The target is a MaoC family dehydratase from Pseudomonadota, or possibly one domain of it. The binder is an antibody Fv whose VH and VL loops sit on a site made mostly of beta strands and neighbouring loops.

Target sequence: MMTEVYTYDDFAVGQVLHSPRSLVIDCARIIAFGEEFDPQPAHLSEALAAKSQFGELVASGWHTGCVSMRLATETYRIADGGMGAGIEKMNWLRPVKPGDALRVEVTILAMRPSRSRPDRGLLTIHTRTLNQHDVAVMEMTANVLAPRRAAEVG

Starting design: VH: EVQLVESGAEVKKPGSSVKVSCMASGGSISNYVYSWVRQAPGQGLEWMGGILLKLDKTNYAQKFQGRVTITADASTSTVYMELSSLRSEDTAVYYCARLQLLRGFRGDHPGMDVWGQGTTVTVSS VL: QSALTQPASLSGSPGQSITISCSGSSSDPGSLEFVSWYQQHPGKAPKLIIYDVSERASGVSDRLSGSKSGTTASLTISGLQAEDEADYYCSSQLSVLEVVFGGGTKLTVL

The predicted pose of the binder on its target:
């Protein structure tokens, strides 16, 4: 089964894409991520989280961001993975709890050929991360430099 | 079939503000881009700005930045445009127009396929 | 800022073909990335006729066609008829929330 990949030329402004699957965030992974990258009480154990401002175990916002990026990458599938050119905005909208199933909607907000790299084009990509109840838990706007199709070779 | 119905004609004095409404029949406005486009008598079309409610994004043409505000109310399926500090050169017909977001990898950009009937705003002393 | 330049007026006789040009900026390579054309009869709202450079909107005659070459988009109307007498606007879109219109072309059918 071949995996289809896309170039700048395969996208259009205003295009909306949906992740092919959801990812479930489980308790063990929340704790492991918190221990390694964001060791705050709400991410480290149910006992510590019970005393936190959240009152229960929740995923680090950065963990949600990583899951969102994985799903987004699986959604737009840019050839050679694309090259991140920056994040304009990232907002955490709601807590993510053990057992939540996350999916993404990707919107192509803008497109521009690269002046300095004529074999590339810049995509401005909005990723909206939704839980199993279709509630947005995170959003991100990022710029991604994608390859363009080569012109015909004479 | 979706129709865009705009509010009625307005006569305004210089220095005041006007707020035009655009009600979309038959559906949610959240998944569409709504633009405001004006046309002065005998002149061409001029894009003023737009809103995409689902993503909580607005943008305005530089000429109108600071004077125009575009908002939307999902519960009434209505988009609004407010233009402040009115001048006589703001006398024009004001249109709302809709662009549908594309689903999937079709590649085609559909353009502004649904337009309101236009609202005449006259600014006179 | 990109500007789209159209001729102010054109005329043709019934049965002829006419082409309306829409020139973008050579300094902005994305200025004609996504081009649409609108037809406007007097007293009426604009009507989308061509989108994505060359795709006809629903119900639009196959006498109307769009194309692009370099920094110029074109609308061609073949077999001119009286109802083609209208104002025509090109537009370009680089983002979901950024649109530029050309100055418009008044087409007269003589």

Positions are numbered sequentially along each chain, and binder residues are marked VH or VL. All structures and outcomes here are computed, not measured. Each candidate is built from, and compared with, the best design so far, called the reference.

## Candidate 1: VL 29

The change is P to Y at position 29 of VL, where the CDR-L1 proline rests against target R115. As far as predicted binding goes, it is neutral. The tyrosine finds no lasting contact, while VH R103 picks up target H18. The proline's contact appears dispensable.

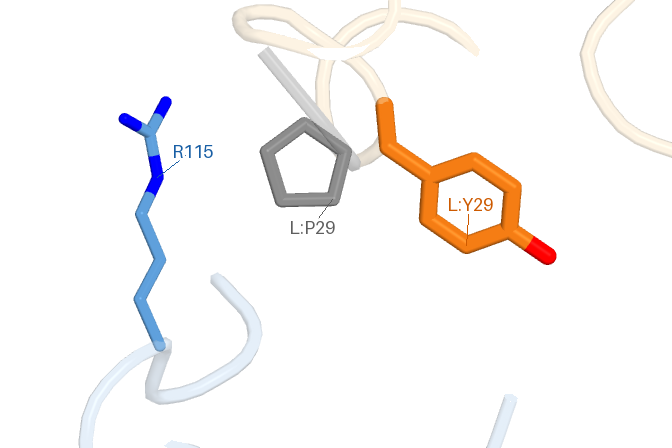
P to Y at VL position 29 near target R115, with the old side chain gray, the new one orange and the target blue. Dashes in these pictures mark polar contacts in a single prediction; some don't hold up in repeat predictions, and the text doesn't count them.

## Candidate 2: VL 96

In CDR-L3, VL V96 lies against target L109, and their backbones share a hydrogen bond. V to N at position 96 yields a much looser predicted binder. The complex cannot be placed with confidence, so its contacts are unknown. A polar amide probably suits the neighbouring leucine poorly.

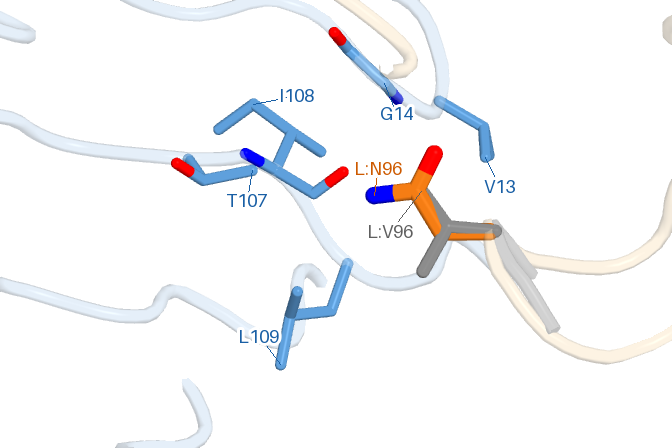
V to N at VL position 96, laid onto the reference pose beside target V13, G14 and T107 to L109.

## Candidate 3: VL 29

P to R at position 29 of VL again replaces the proline beside target R115. Predicted affinity stays flat. The arginine holds no steady contact, and VL E33 gains a hydrogen bond to target Y8. This position seems tolerant.

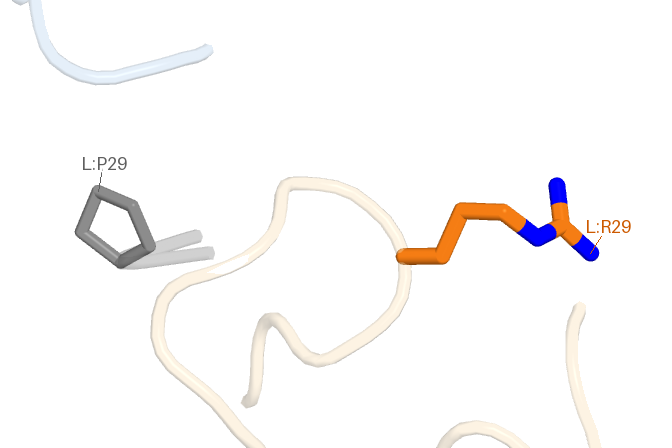
P to R at VL position 29, with the old binder laid onto the new pose and no target residue close enough to draw.

## Candidate 4: VL 34

F to Y at position 34 of VL adds a hydroxyl to a ring that touches target A12, V13 and M111. The bottom line is no predicted effect on binding. The tyrosine trades that packing for a hydrogen bond to target Y8, perhaps an even exchange.

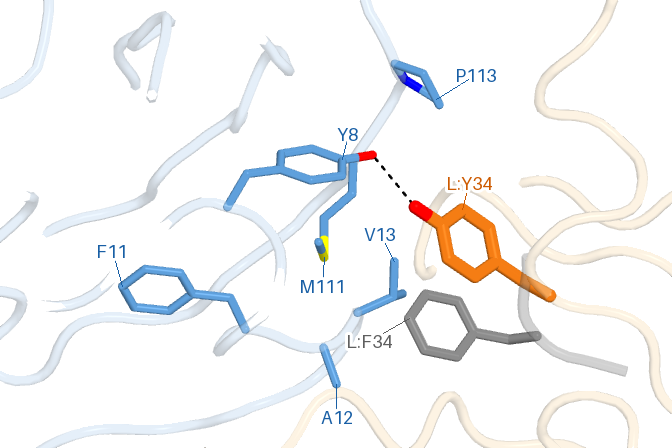
F to Y at VL position 34, with target Y8, F11 to V13, M111 and P113.

## Candidate 5: VH 101

L to E at position 101 of VH puts a charge in CDR-H3, where leucine covers target G14 and V16. For modelled binding, the change is neutral. The glutamate makes no stable contact, VH L102 and G104 lose their backbone bonds to that strand, and VH H109 gains target M111. The contacts do not explain why these losses cost so little.

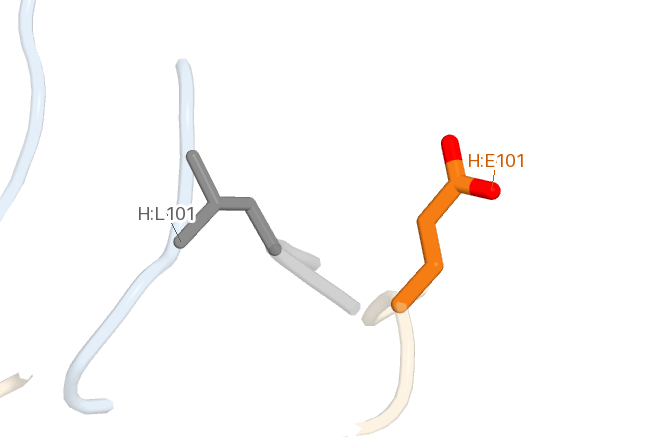
L to E at VH position 101, with the old binder laid onto the new pose and no target residue within drawing range.

## Candidate 6: VH 55 and 105

VH takes L to W at position 55 and F to I at position 105. The leucine touches target T107 and H126, and the phenylalanine touches target Y6, F11 and L17. The pair yields a far weaker predicted binder.

VH W55 adds a hydrogen bond to target H126 and contacts R128, which VH K54 no longer packs against. VH I105 keeps target Y6 and gains a backbone bond to Q15, but loses F11 and L17. Crowding at 55 or the missing ring at 105 could be responsible.

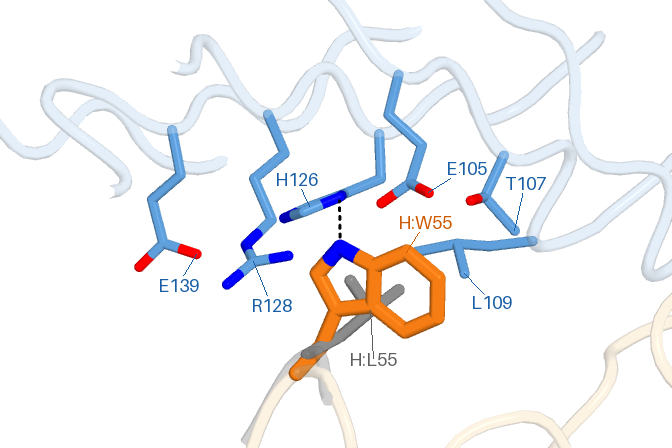
L to W at VH position 55, among target E105, T107, L109, H126, R128 and E139.

## Candidate 7: VH 105

F to Y at position 105 of VH alters the ring lying against target Y6, F11 and L17. Predicted affinity goes up, and this becomes the reference.

The tyrosine's backbone bonds to target Q15, though the old ring contacts fade. VH H109 gains target M111, and VL F34 loses V13. Isoleucine made the same Q15 bond, so the ring and hydroxyl may matter more, but the contacts leave this unsettled.

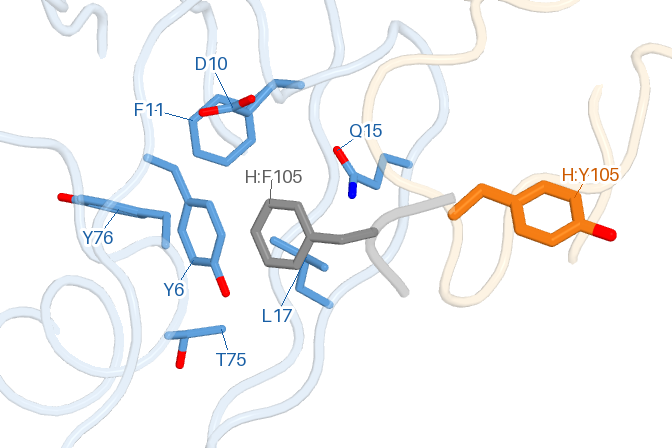
F to Y at VH position 105, with target Y6, D10, F11, Q15, L17, T75 and Y76.

## Candidate 8: VH 102 and 109

VH takes L to V at position 102 and H to N at position 109. The leucine now only grazes target A12 to Q15. The histidine bonds to the backbone of target F11 and V13 and touches A12 and M111. Overall, predicted binding is unaffected.

VH V102 forms backbone bonds with target G14 and V16, while VH N109 keeps only A12 and V13. Gains and losses may cancel.

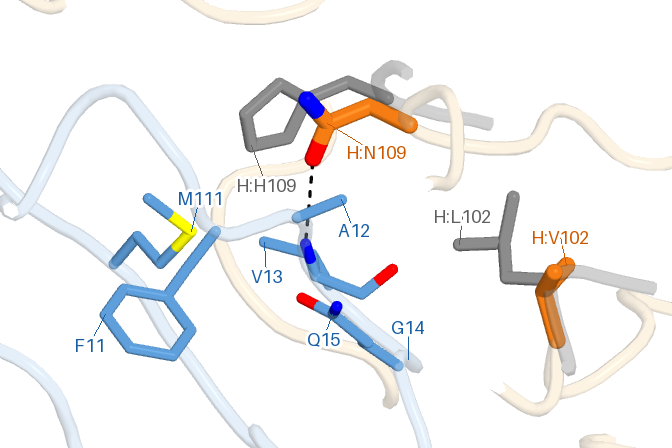
L to V at VH position 102 and H to N at VH position 109, with target F11 to Q15 and M111.

## Candidate 9: VH 102

L to D at position 102 of VH replaces the same loosely engaged leucine. Where predicted binding is concerned, this is neutral. The aspartate merely brushes target G14 and V16, suggesting that a hydrophobic side chain is unnecessary here.

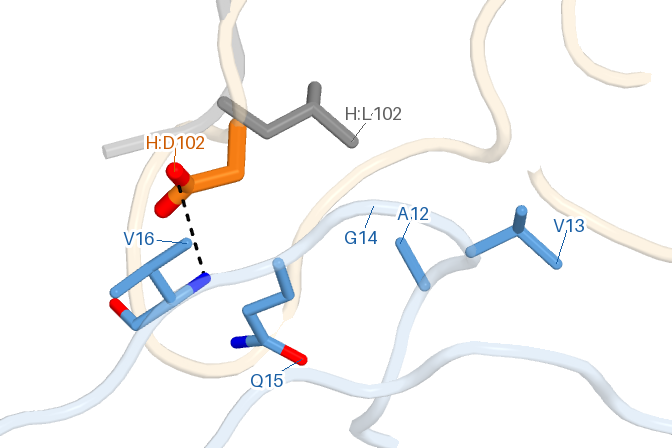
L to D at VH position 102, beside target A12 to V16.

## Candidate 10: VH 108

D to S at position 108 of VH removes a charge that scarcely reaches target A12. It yields a binder predicted to match the reference. Serine stays just as peripheral, which probably explains the result. VL F34 regains target V13, and VH Y105 loses its bond to Q15.

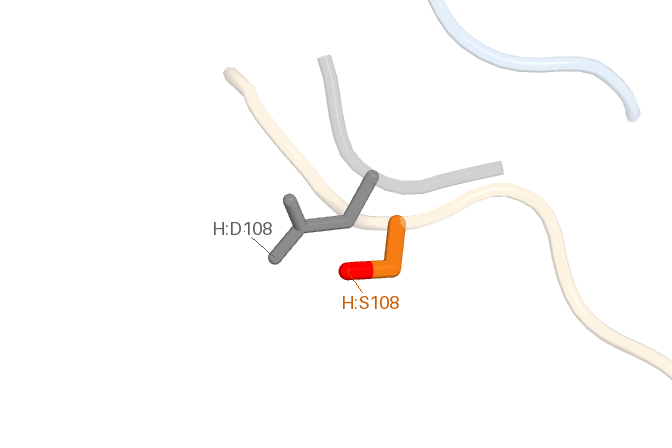
D to S at VH position 108, with no target residue near enough to draw.

## Candidate 11: VH 102

L to R at position 102 of VH puts a long, positive side chain where leucine skims target A12 to Q15. Predicted affinity rises, and the change is kept.

The arginine's backbone bonds with target G14 and V16, and VH Y105 settles against target T75. The loop may be better seated. However, valine made the same bonds in candidate 8 without a net gain, so they may be only part of the reason.

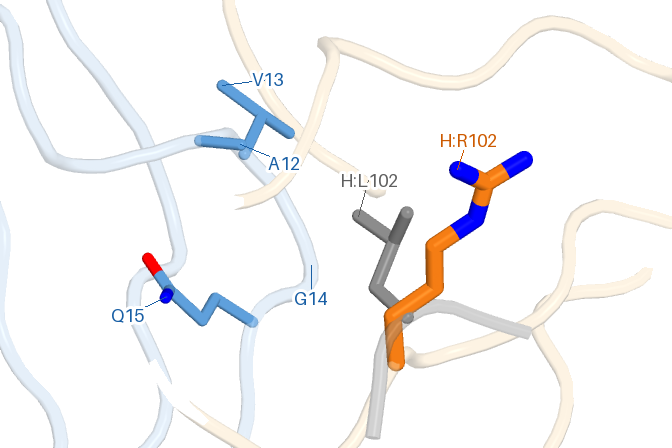
L to R at VH position 102, beside target A12 to Q15.

## Candidate 12: VL 34

F to Y at position 34 of VL returns, with the phenylalanine now resting only on target M111. The upshot is unchanged predicted binding. The tyrosine is in faint contact with target Y8 and M111, so its hydroxyl seems to add little.

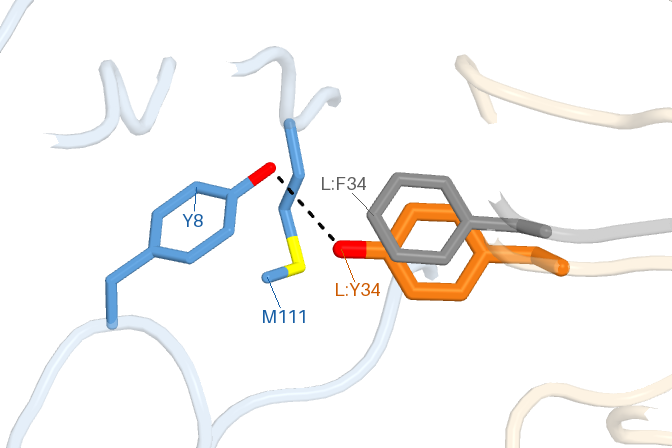
F to Y at VL position 34, with target Y8 and M111.

## Candidate 13: VH 107 and VL 95

The changes are G to A at position 107 of VH and S to N at position 95 of VL. The glycine lightly touches target D10, A12 and Q15, and the serine does the same with target V13, L109 and A110. For predicted binding, the pair is beneficial, and both carry forward.

VH A107 packs against target Q15, and VL N95 against A110. VH R106 gains target Y6, although VH H109 loses A12 and M111, and VL E33 loses a salt bridge to R148. Slightly larger side chains may fill small gaps, but neither change can be credited alone.

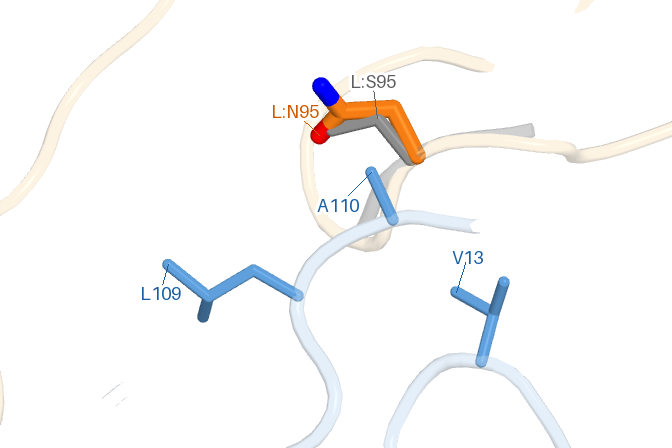
S to N at VL position 95, with target V13, L109 and A110.

## Candidate 14: VH 102 and 103

VH takes R to P at position 102 and R to E at position 103. The first arginine makes backbone bonds with target G14 and V16, and the second bonds to H18. The result is predicted to bind about as well as the reference.

Proline, lacking a backbone NH, loses the G14 bond but keeps the V16 bond and packs against target G14 and Q15. Glutamate retains H18 and touches V16. Positive charge looks nonessential here.

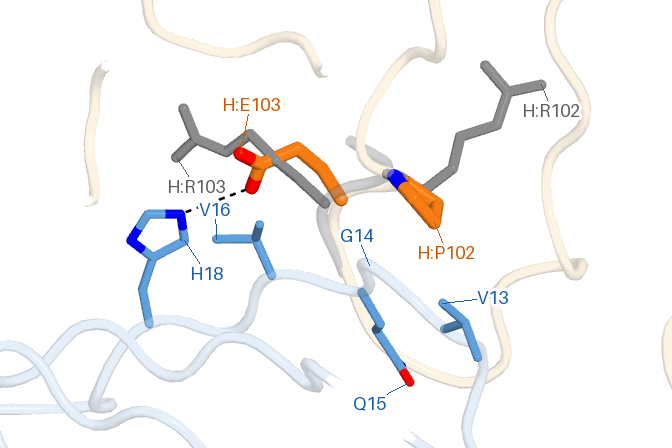
R to P at VH position 102 and R to E at VH position 103, with target V13 to V16 and H18.

## What this target wants

The best design is candidate 13, predicted to bind far better than the start. It carries VH R102, Y105 and A107, plus VL N95.

Final design: VH: EVQLVESGAEVKKPGSSVKVSCMASGGSISNYVYSWVRQAPGQGLEWMGGILLKLDKTNYAQKFQGRVTITADASTSTVYMELSSLRSEDTAVYYCARLQLRRGYRADHPGMDVWGQGTTVTVSS VL: QSALTQPASLSGSPGQSITISCSGSSSDPGSLEFVSWYQQHPGKAPKLIIYDVSERASGVSDRLSGSKSGTTASLTISGLQAEDEADYYCSSQLNVLEVVFGGGTKLTVL

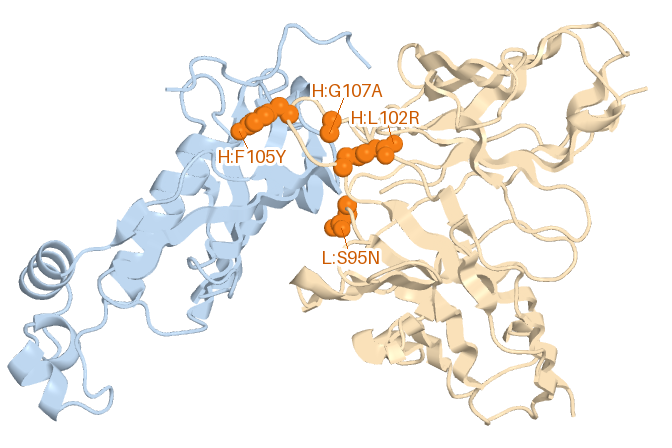
The whole complex, target pale blue and binder pale orange, with side chains that differ from the start as orange spheres.

The predictions favor backbone pairing along two target strands: VH R102 and G104 with G14 to V16, and VL L94 and V96 with M111 and L109. Keep a hydrophobic side chain at VL 96, where asparagine is heavily penalized.

At VH 105 they favor tyrosine, which in the final model lies against target Y6, L17 and R77 and hydrogen-bonds to R77 and the T75 backbone. Arginine is preferred over leucine at VH 102, and alanine at VH 107 helps as a pair with asparagine at VL 95.

Modelled salt bridges join VH K54 to target E105, VH R106 to E4 and D10, and VL D28 to R115, though none is tested directly. VL 29 and 34 and VH 101 and 108 tolerate the substitutions tried. Avoid combining tryptophan at VH 55, where leucine fits against target T107 and H126, with isoleucine at VH 105.